Nanobody variants against a Lysinibacillus peptidylprolyl isomerase

The starting design was a 121-residue nanobody (VHH) that sat side-on against a peptidylprolyl isomerase from Lysinibacillus, making contact through CDR2 and the neighbouring framework. All structures and binding changes here came from computational prediction, not measurement.

Target sequence: MKKLLFFMFFTVFLFTACHSSTLSITEIEVVPDKVQKAMDEKSTLQLLNVVDQDVSYIVFRSKGTVTVDLETQNNTITIKLDVTNEQDNAIKQHVYKLTLEPHHDTIDIQINGKSTSIDLVTGI

Starting design: EVQLVESGGGLVQAGGSLRLSCAASGRTFGDIVLGWFRQAPGKERTFVARINLSYLIFYYADSVKGRFTISRDNAKNTVYLQMNSLKPEDTAIYYCAASDDPDSETDYDYWGQGTQVTVSS

Structure prediction before any mutation:
């Protein structure tokens, strides 16, 4: 009797502990089919939010070399895209997977330190 | 004051697609909730989809998840509802609505006049 109750209690805790969401941003090469179908080929900057999940995708099209970083302040996540114009004139598509923590409310995107409007926001 | 104008409704066969547009005018908006609602004949108006532009949060009614996609084009100040895999049950007048309160989920201050969507079997 005590061992069964203790086991059920542990099982509940283990399952809840396995579902952690840590703020991160990663460039991905393999784009999920759901994201690929909703991507707009003409937008320079698109944000795709996965409904009911703590995941968003950022699609950025630019020449040159692009690096990405995150900052947080209060309830705002700032995604910093730094573009250096050292490449051929070819426009490259960058897809970033943004994993959110449950308490972040606002996303700001900066390109070379300048807050930039997202051309298209899409819920998937 | 905000003015909302829906367009893109029409007659379509089951399995087809339509894209509704909701153009907002009257002032510049930063902190606005925009939503789509629909009213089938003889029924109460029901929620379809919502975008909270302040928090970039999206909501869908369960009956349309996976078939409908809400998006916002910032340059045109327009919200879209892409409706795929349409069913006769989707037949309704579709209304665009907006709220100035980013924390509001149910109280919409501005409404469009509606656009008819008819899905034939």
């Amino acid at each position: 009797m005590k061992k069964l109750l203790f086991f059920m209690f542990f099982t509940v805790f283990l399952f809840t502990a396995c579902h952690s969401s840590t703020l991160s941003i990663t460039e991905i090469e393999v784009v999920p089919d759901k994201v690929q179908k909703a991507m707009d080929e003409k937008s320079t900057l698109q944000l795709l939010n996965v409904v009911d999940q703590d995941v968003s995708y950022i699609v950025f099209r630019s020449k040159g070399t692009v690096t990405v970083d995150l900052e947080t302040q209060n309830n705002t996540i700032t995604i910093k895209l730094d573009v250096t114009n050292e490449q051929d004139n070819a426009i490259k598509q960058h897809v970033y997977k943004l994993t959110l923590e449950p308490h972040h409310d606002t996303i700001d995107i900066q390109i070379n330190g300048k807050s930039t409007s997202i051309d298209l926001v899409t819920g998937i | 004051e905000v003015q909302l104008v829906e367009s893109g409704g029409g007659l379509v066969q089951a399995g087809g697609s339509l894209r509704l547009s909701c153009a907002a005018s009257g002032r510049t908006f930063g902190d606005i909730v925009l939503g789509w609602f629909r009213q089938a004949p003889g029924k109460e108006r029901t929620f379809v989809a919502r975008i909270n532009l302040s928090y970039l949060i999206f909501y869908y009614a369960d009956s349309v998840k996976g078939r409908f996609t809400i998006s916002r084009d910032n340059a045109k100040n327009t919200v879209y509802l892409q409706m795929n895999s349409l069913k006769p049950e989707d037949t309704a007048i579709y209304y665009c609505a907006a709220s100035d309160d980013p924390d509001s989920e149910t109280d919409y201050d501005y409404w469009g006049q509606g656009t008819q969507v008819t899905v034939s079997s």

Residues are numbered sequentially along each chain, not by an antibody scheme. Binder I70, R72 and N74 made backbone hydrogen bonds with target G123, V121 and D119, respectively, pairing the framework with the target's C-terminal stretch. Binder N74 also bonded to the backbone of target I118, and binder S71 rested against target T122. Binder Y60 lay against target V51 and G123 and bonded to the latter's backbone, while binder K65 formed a salt bridge with target D52. From CDR2, F58 covered target N49, V51, V121, T122 and G123. This design was the first baseline, meaning the best design so far, on which each variant was built.

Variant 1. S54G and F58K changed a serine that grazed target D105 and the phenylalanine covering the patch around target V51. For predicted binding, the pair was highly detrimental. No reliable pose emerged, and the effects of the two mutations could not be separated.

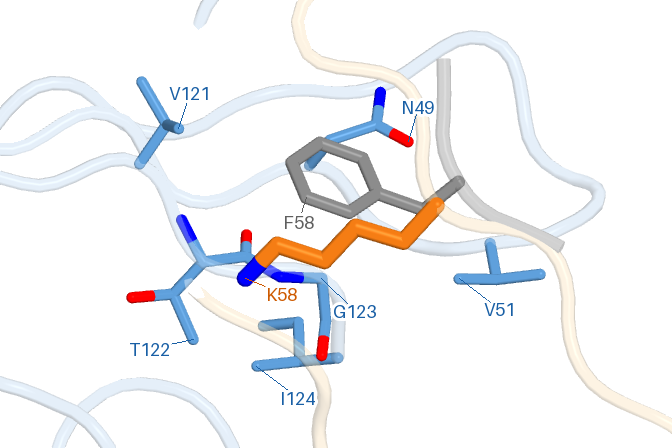
F58K laid onto the baseline pose, with the old side chain gray, the new one orange, and target N49, V51 and V121 to I124 blue. Throughout, dashed lines are the polar contacts of just the one model drawn; only those that persist from model to model count as bonds in the text.

Variant 2. Y55I, at a tyrosine with no steady target contact, was combined with F58K, which removed the ring from target N49 and V51. This variant was expected to bind much less tightly than the baseline. It could not be placed with confidence, and the shared lysine became the likely cause.

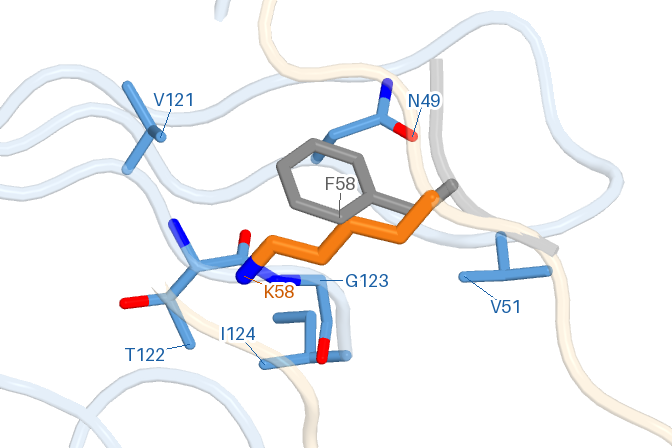
F58K on the baseline pose, beside target N49, V51 and V121 to I124.

Variant 3. L56P replaced a leucine that brushed target N49, I107 and V121, and F58L shrank the side chain over target V51. Against the baseline, the prediction came out far worse. The pose was uncertain. Proline may have distorted CDR2, or leucine may have fitted the ring's site poorly.

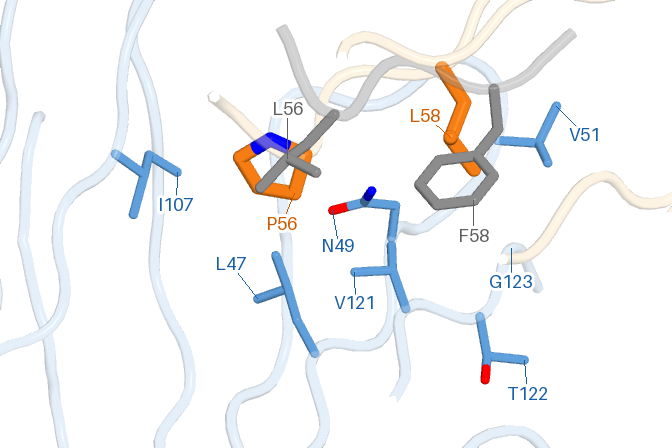
L56P and F58L near target L47, N49, V51, I107 and V121.

Variant 4. F58K, at the contact with target N49 and V51, was paired with D101N, at a CDR3 residue with no lasting target contact. The modelled grip was far looser than the baseline's. No dependable pose was found, and removing a negative charge from CDR3 apparently did not make up for the lysine.

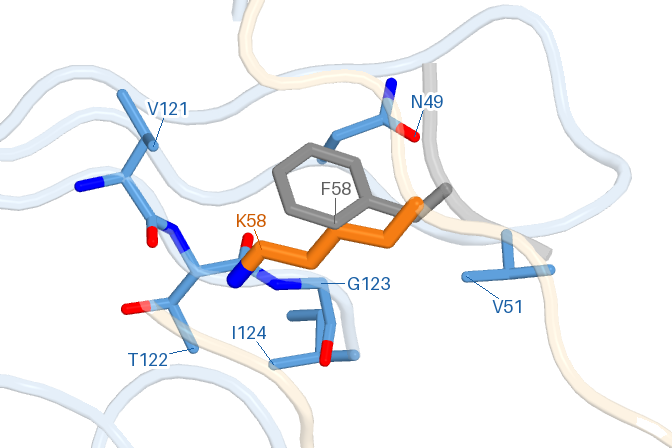
F58K overlaid on the earlier pose, with target N49, V51 and V121 to I124.

Variant 5. Y55I and F58I put isoleucine in place of both the unengaged tyrosine and the ring spanning target N49, V51 and V121 to G123. The mutant was predicted to bind about as avidly as the baseline and was not carried forward. Binder I58 still met target N49, V51 and G123 but no longer reached V121 or T122, while binder I55 settled against target D105. The new packing may have offset what was lost.

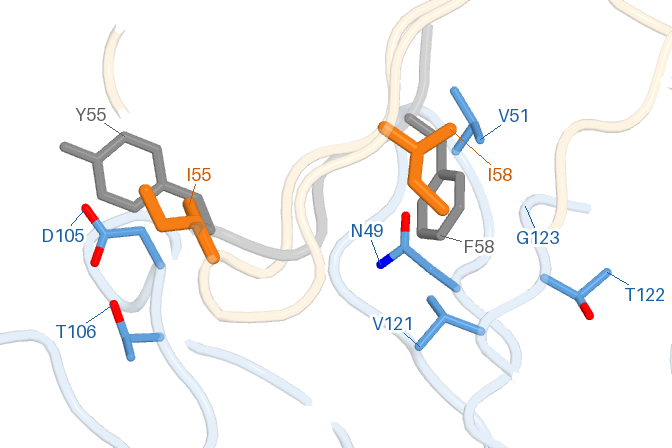
F58I and Y55I among target N49, V51, D105, T106 and G123.

Variant 6. Y55S alone shortened the tyrosine, which had no steady partner on the target. As far as computed binding went, it was detrimental. The variant had no clear pose, and the tyrosine's contacts did not explain the loss.

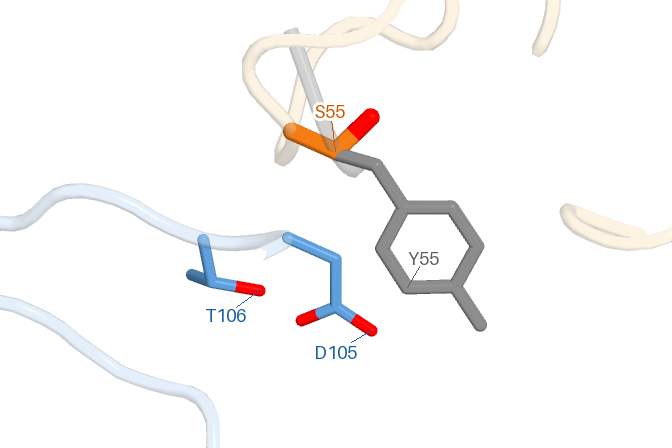
Y55S beside target D105 and T106.

Variant 7. F58K alone replaced the ring lying across target N49, V51 and V121 to G123. The variant was predicted to bind far less tightly than the baseline. Its placement was unresolved, but the lysine was enough to account for the earlier losses that included it. A long, charged side chain probably paid too much to shed its water beside the target's valines.

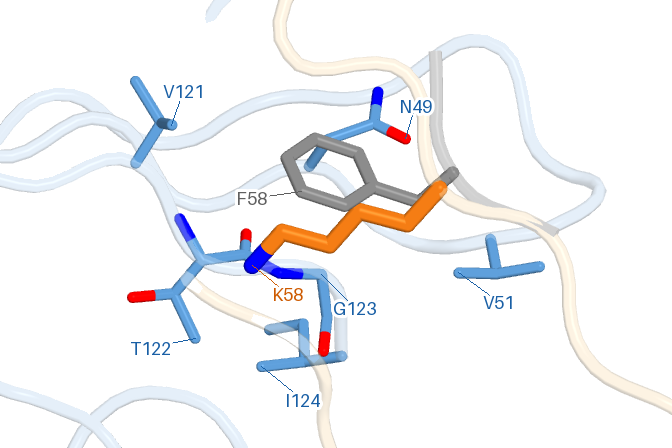
F58K placed on the baseline pose, facing target N49, V51 and V121 to I124.

Variant 8. Y55N and L56H put polar residues in place of the free tyrosine and the leucine that lightly touched target N49, I107 and V121. Predicted binding was worse than the baseline's. No trustworthy pose resulted. Histidine may have suited the nonpolar neighbours poorly, though Y55S had shown that replacing the tyrosine could be costly by itself.

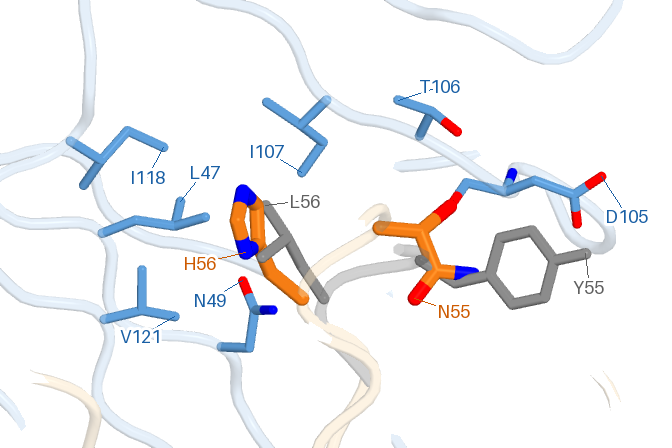
L56H and Y55N near target L47, N49, D105, I107 and V121.

Variant 9. F58Y added a hydroxyl to the ring resting on target N49, V51 and the C-terminal strand. The computed grip became far looser. With no settled pose to inspect, one plausible reading was that the tip of the ring had neither room nor a hydrogen-bond partner for the extra group.

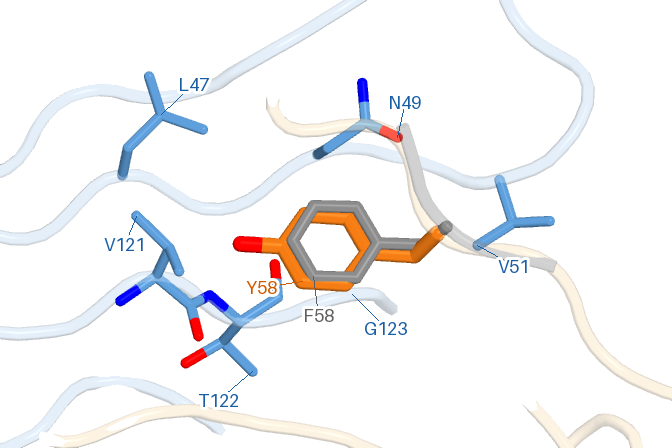
F58Y laid onto the baseline pose, with target L47, N49, V51 and V121 to G123.

Variant 10. S54D changed the serine at the edge of target D105, and F58A cut the ring over target V51 back to a methyl group. The mutant was expected to bind less avidly than the baseline. Its pose was unreliable. Lost packing and repulsion between the new aspartate and target D105 were both possible causes.

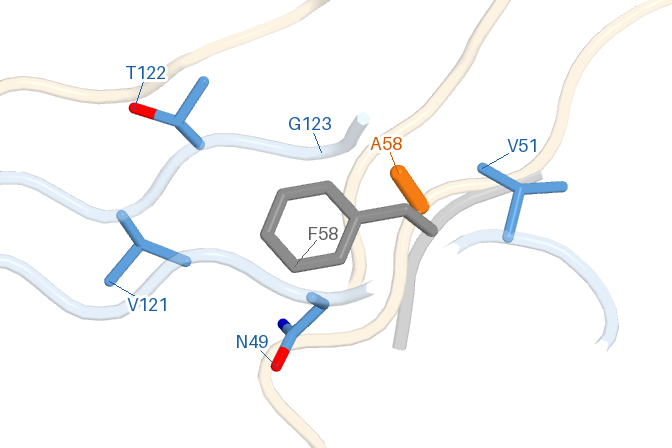
F58A with target N49, V51 and V121 to G123.

Variant 11. Y55N, at the tyrosine lacking a stable contact, accompanied F58K at the patch around target V51. The combination was strongly detrimental to modelled binding. Again no convincing pose appeared, as with the lysine alone.

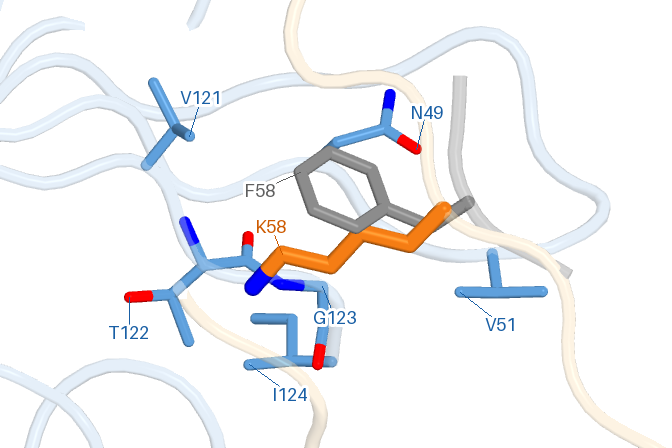
F58K superimposed on the earlier pose, near target N49, V51 and V121 to I124.

Variant 12. L56I reshaped the leucine skimming target N49, I107 and V121, while F58Q swapped the ring on target N49 and V51 for a flexible amide. This variant was predicted to bind less tightly than the baseline. It could not be positioned reliably. Glutamine may have given up the ring's packing without finding a good hydrogen bond in return.

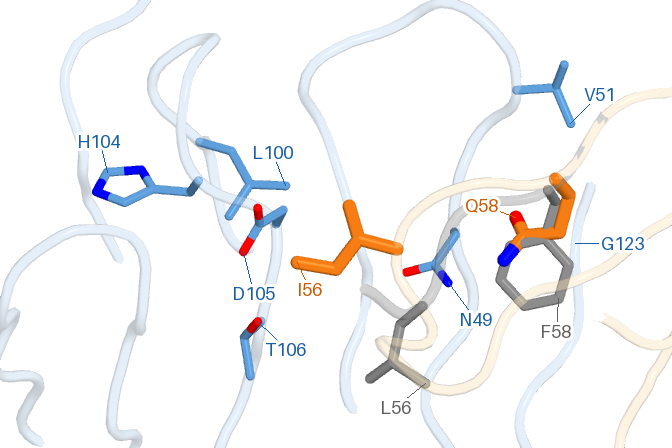
L56I and F58Q among target N49, V51, L100, H104, D105 and G123.

Variant 13. I51M altered a residue that only just reached target V121, and F58S removed the ring from target N49, V51 and V121 to G123. Against the baseline, predicted binding was far better, and both mutations were carried forward. Binder M51 packed against target V121 and T122, and binder S58 hydrogen-bonded to target N49 through both backbone and side chain. Nearby, binder S54 closed onto target D105, and the backbone of binder Y55 bonded to target N49. A small hydroxyl-bearing residue may have let CDR2 settle closer while methionine supplied nonpolar contact, but neither mutation was tested alone.

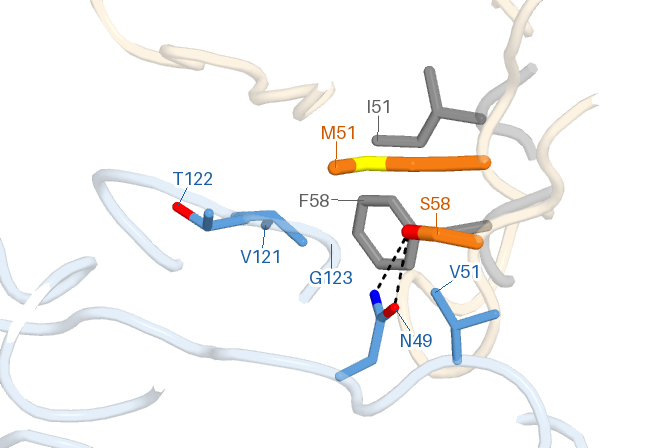
F58S and I51M with target N49, V51 and V121 to G123.

Variant 14. M51L replaced the methionine lying against target V121 and T122. The modelled grip was tighter than before, and this variant became the baseline. Binder L51 kept only the contact with target V121, so added contacts did not explain the gain. Leucine is less flexible than methionine and may have cost less to hold in place.

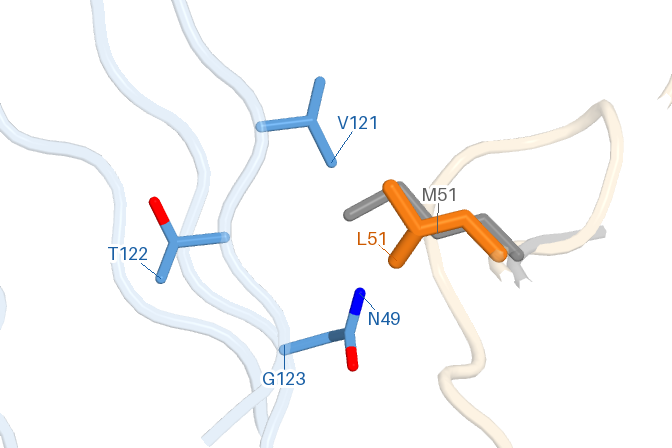
M51L beside target N49 and V121 to G123.

Variant 15. L51I restored isoleucine at the contact with target V121, and S58R replaced the serine that bonded to target N49 and touched G123. The mutant was expected to bind far less avidly than the baseline. No credible pose remained. Arginine probably shared lysine's problems of length and charge, although the reversion may also have contributed.

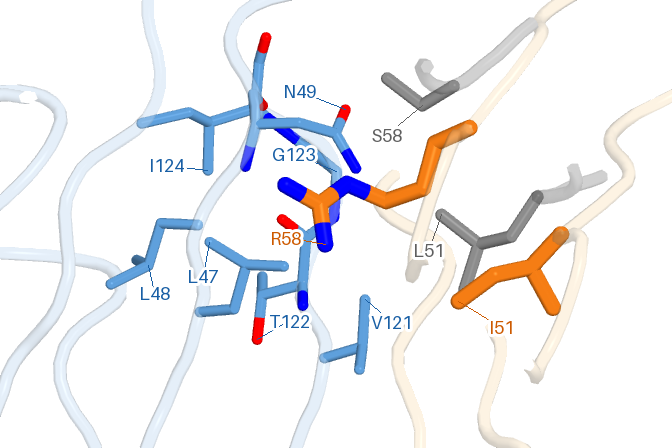
S58R and L51I on the baseline pose, with target L47 to N49 and V121 to I124.

Variant 16. T28D changed a CDR1 residue with no steady target contact, and S54G removed a side chain that grazed target D105, T106 and I107. For predicted binding, the pair was highly beneficial, and both mutations entered the baseline. Binder G54 made a backbone-to-backbone hydrogen bond with target I107, binder N52 bonded to the backbone of target D105, and binder L56 gained packing against target L47 and H104. Binder D28 remained unengaged, so glycine seemed the likelier contributor, perhaps by letting the loop approach the target strand. S54G had also appeared in variant 1, where F58K may have masked any benefit.

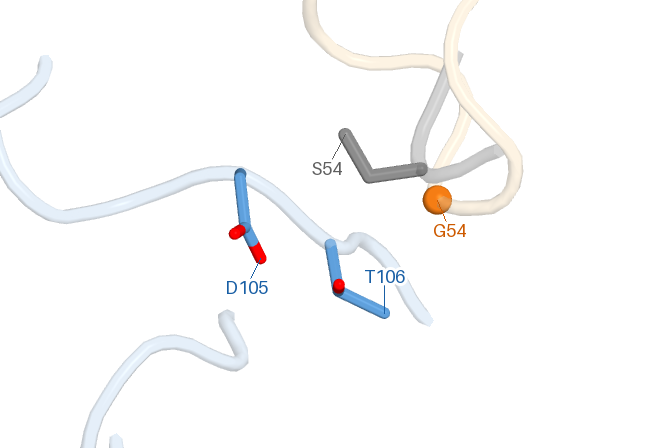
S54G beside target D105 and T106.

Variant 17. G54A added a methyl group to the glycine whose backbone bonded to target I107. The variant was predicted to bind much less tightly than the baseline and was dropped. Alanine lost that bond and only brushed target D105 to I107. Binder N52 lost its bond to target D105, and binder L56 came away from target L100 and H104. Together with the loose contact serine had made, this suggested that the close fit needed glycine's small size or backbone freedom.

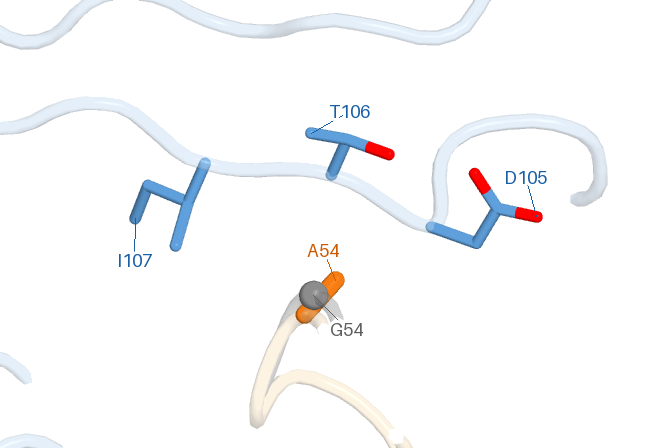
G54A with target D105, T106 and I107.

Variant 18. N52D made an acid of the amide bonded to the backbone of target D105, and S58A removed the hydroxyl bonded to target N49. The computed outcome was far worse, and the baseline stood. The binder's new aspartate had no steady contact, and its A58 merely grazed target N49, V51 and G123. Binder Y55 picked up target I118, but binder L56 lost target L47. The missing hydrogen bonds probably loosened the loop, though the share due to each mutation was unknown.

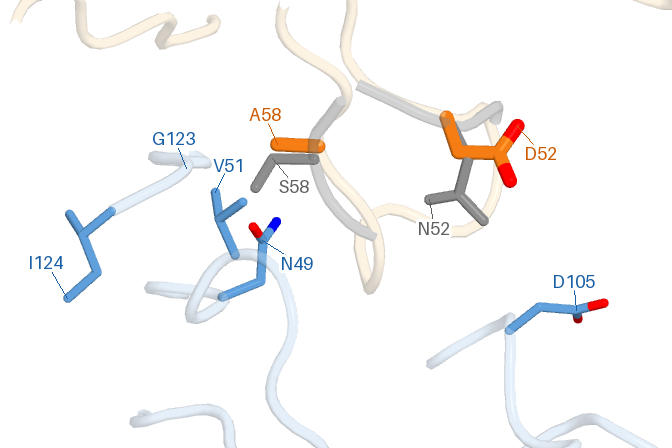
S58A and N52D near target N49, V51, D105, G123 and I124.

The best design overall was variant 16, which differed from the start by T28D, I51L, S54G and F58S. It was predicted to bind far better than the starting design, with a confidently modelled interface.

Final design: EVQLVESGGGLVQAGGSLRLSCAASGRDFGDIVLGWFRQAPGKERTFVARLNLGYLISYYADSVKGRFTISRDNAKNTVYLQMNSLKPEDTAIYYCAASDDPDSETDYDYWGQGTQVTVSS

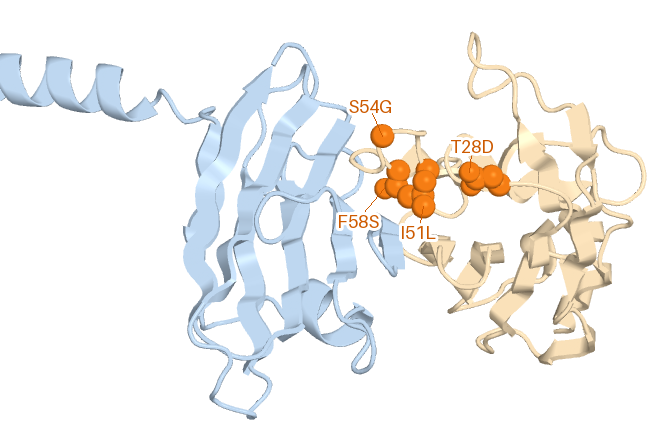
The final complex, with the target pale blue, the binder pale orange, and the side chains that differ from the start as orange spheres.

The predictions favored a binder that held this target with both framework and CDR2. The framework contacts persisted from start to finish: binder I70, R72 and N74 paired with the target's C-terminal backbone, the binder's aromatic Y60 covered target V51 and G123, and its positive K65 met target D52.

In CDR2, they favored small or polar residues at the hydrogen-bonding sites: glycine at 54 against the backbone of target I107, serine at 58 for target N49, and asparagine at 52 for the backbone of target D105. Leucine suited the packing sites, with binder L51 on target V121 and binder L56 among target L47, L100 and H104 to I107. Binder Y55 was worth keeping, as it ended up against target V121 with its backbone bonded to target N49.

The clearest things to avoid, each predicted to weaken binding on its own, were lysine or tyrosine at binder position 58, alanine at 54 and serine at 55. Arginine or alanine at 58, aspartate at 52 and replacements of L56 also fared poorly, but were seen only alongside other mutations.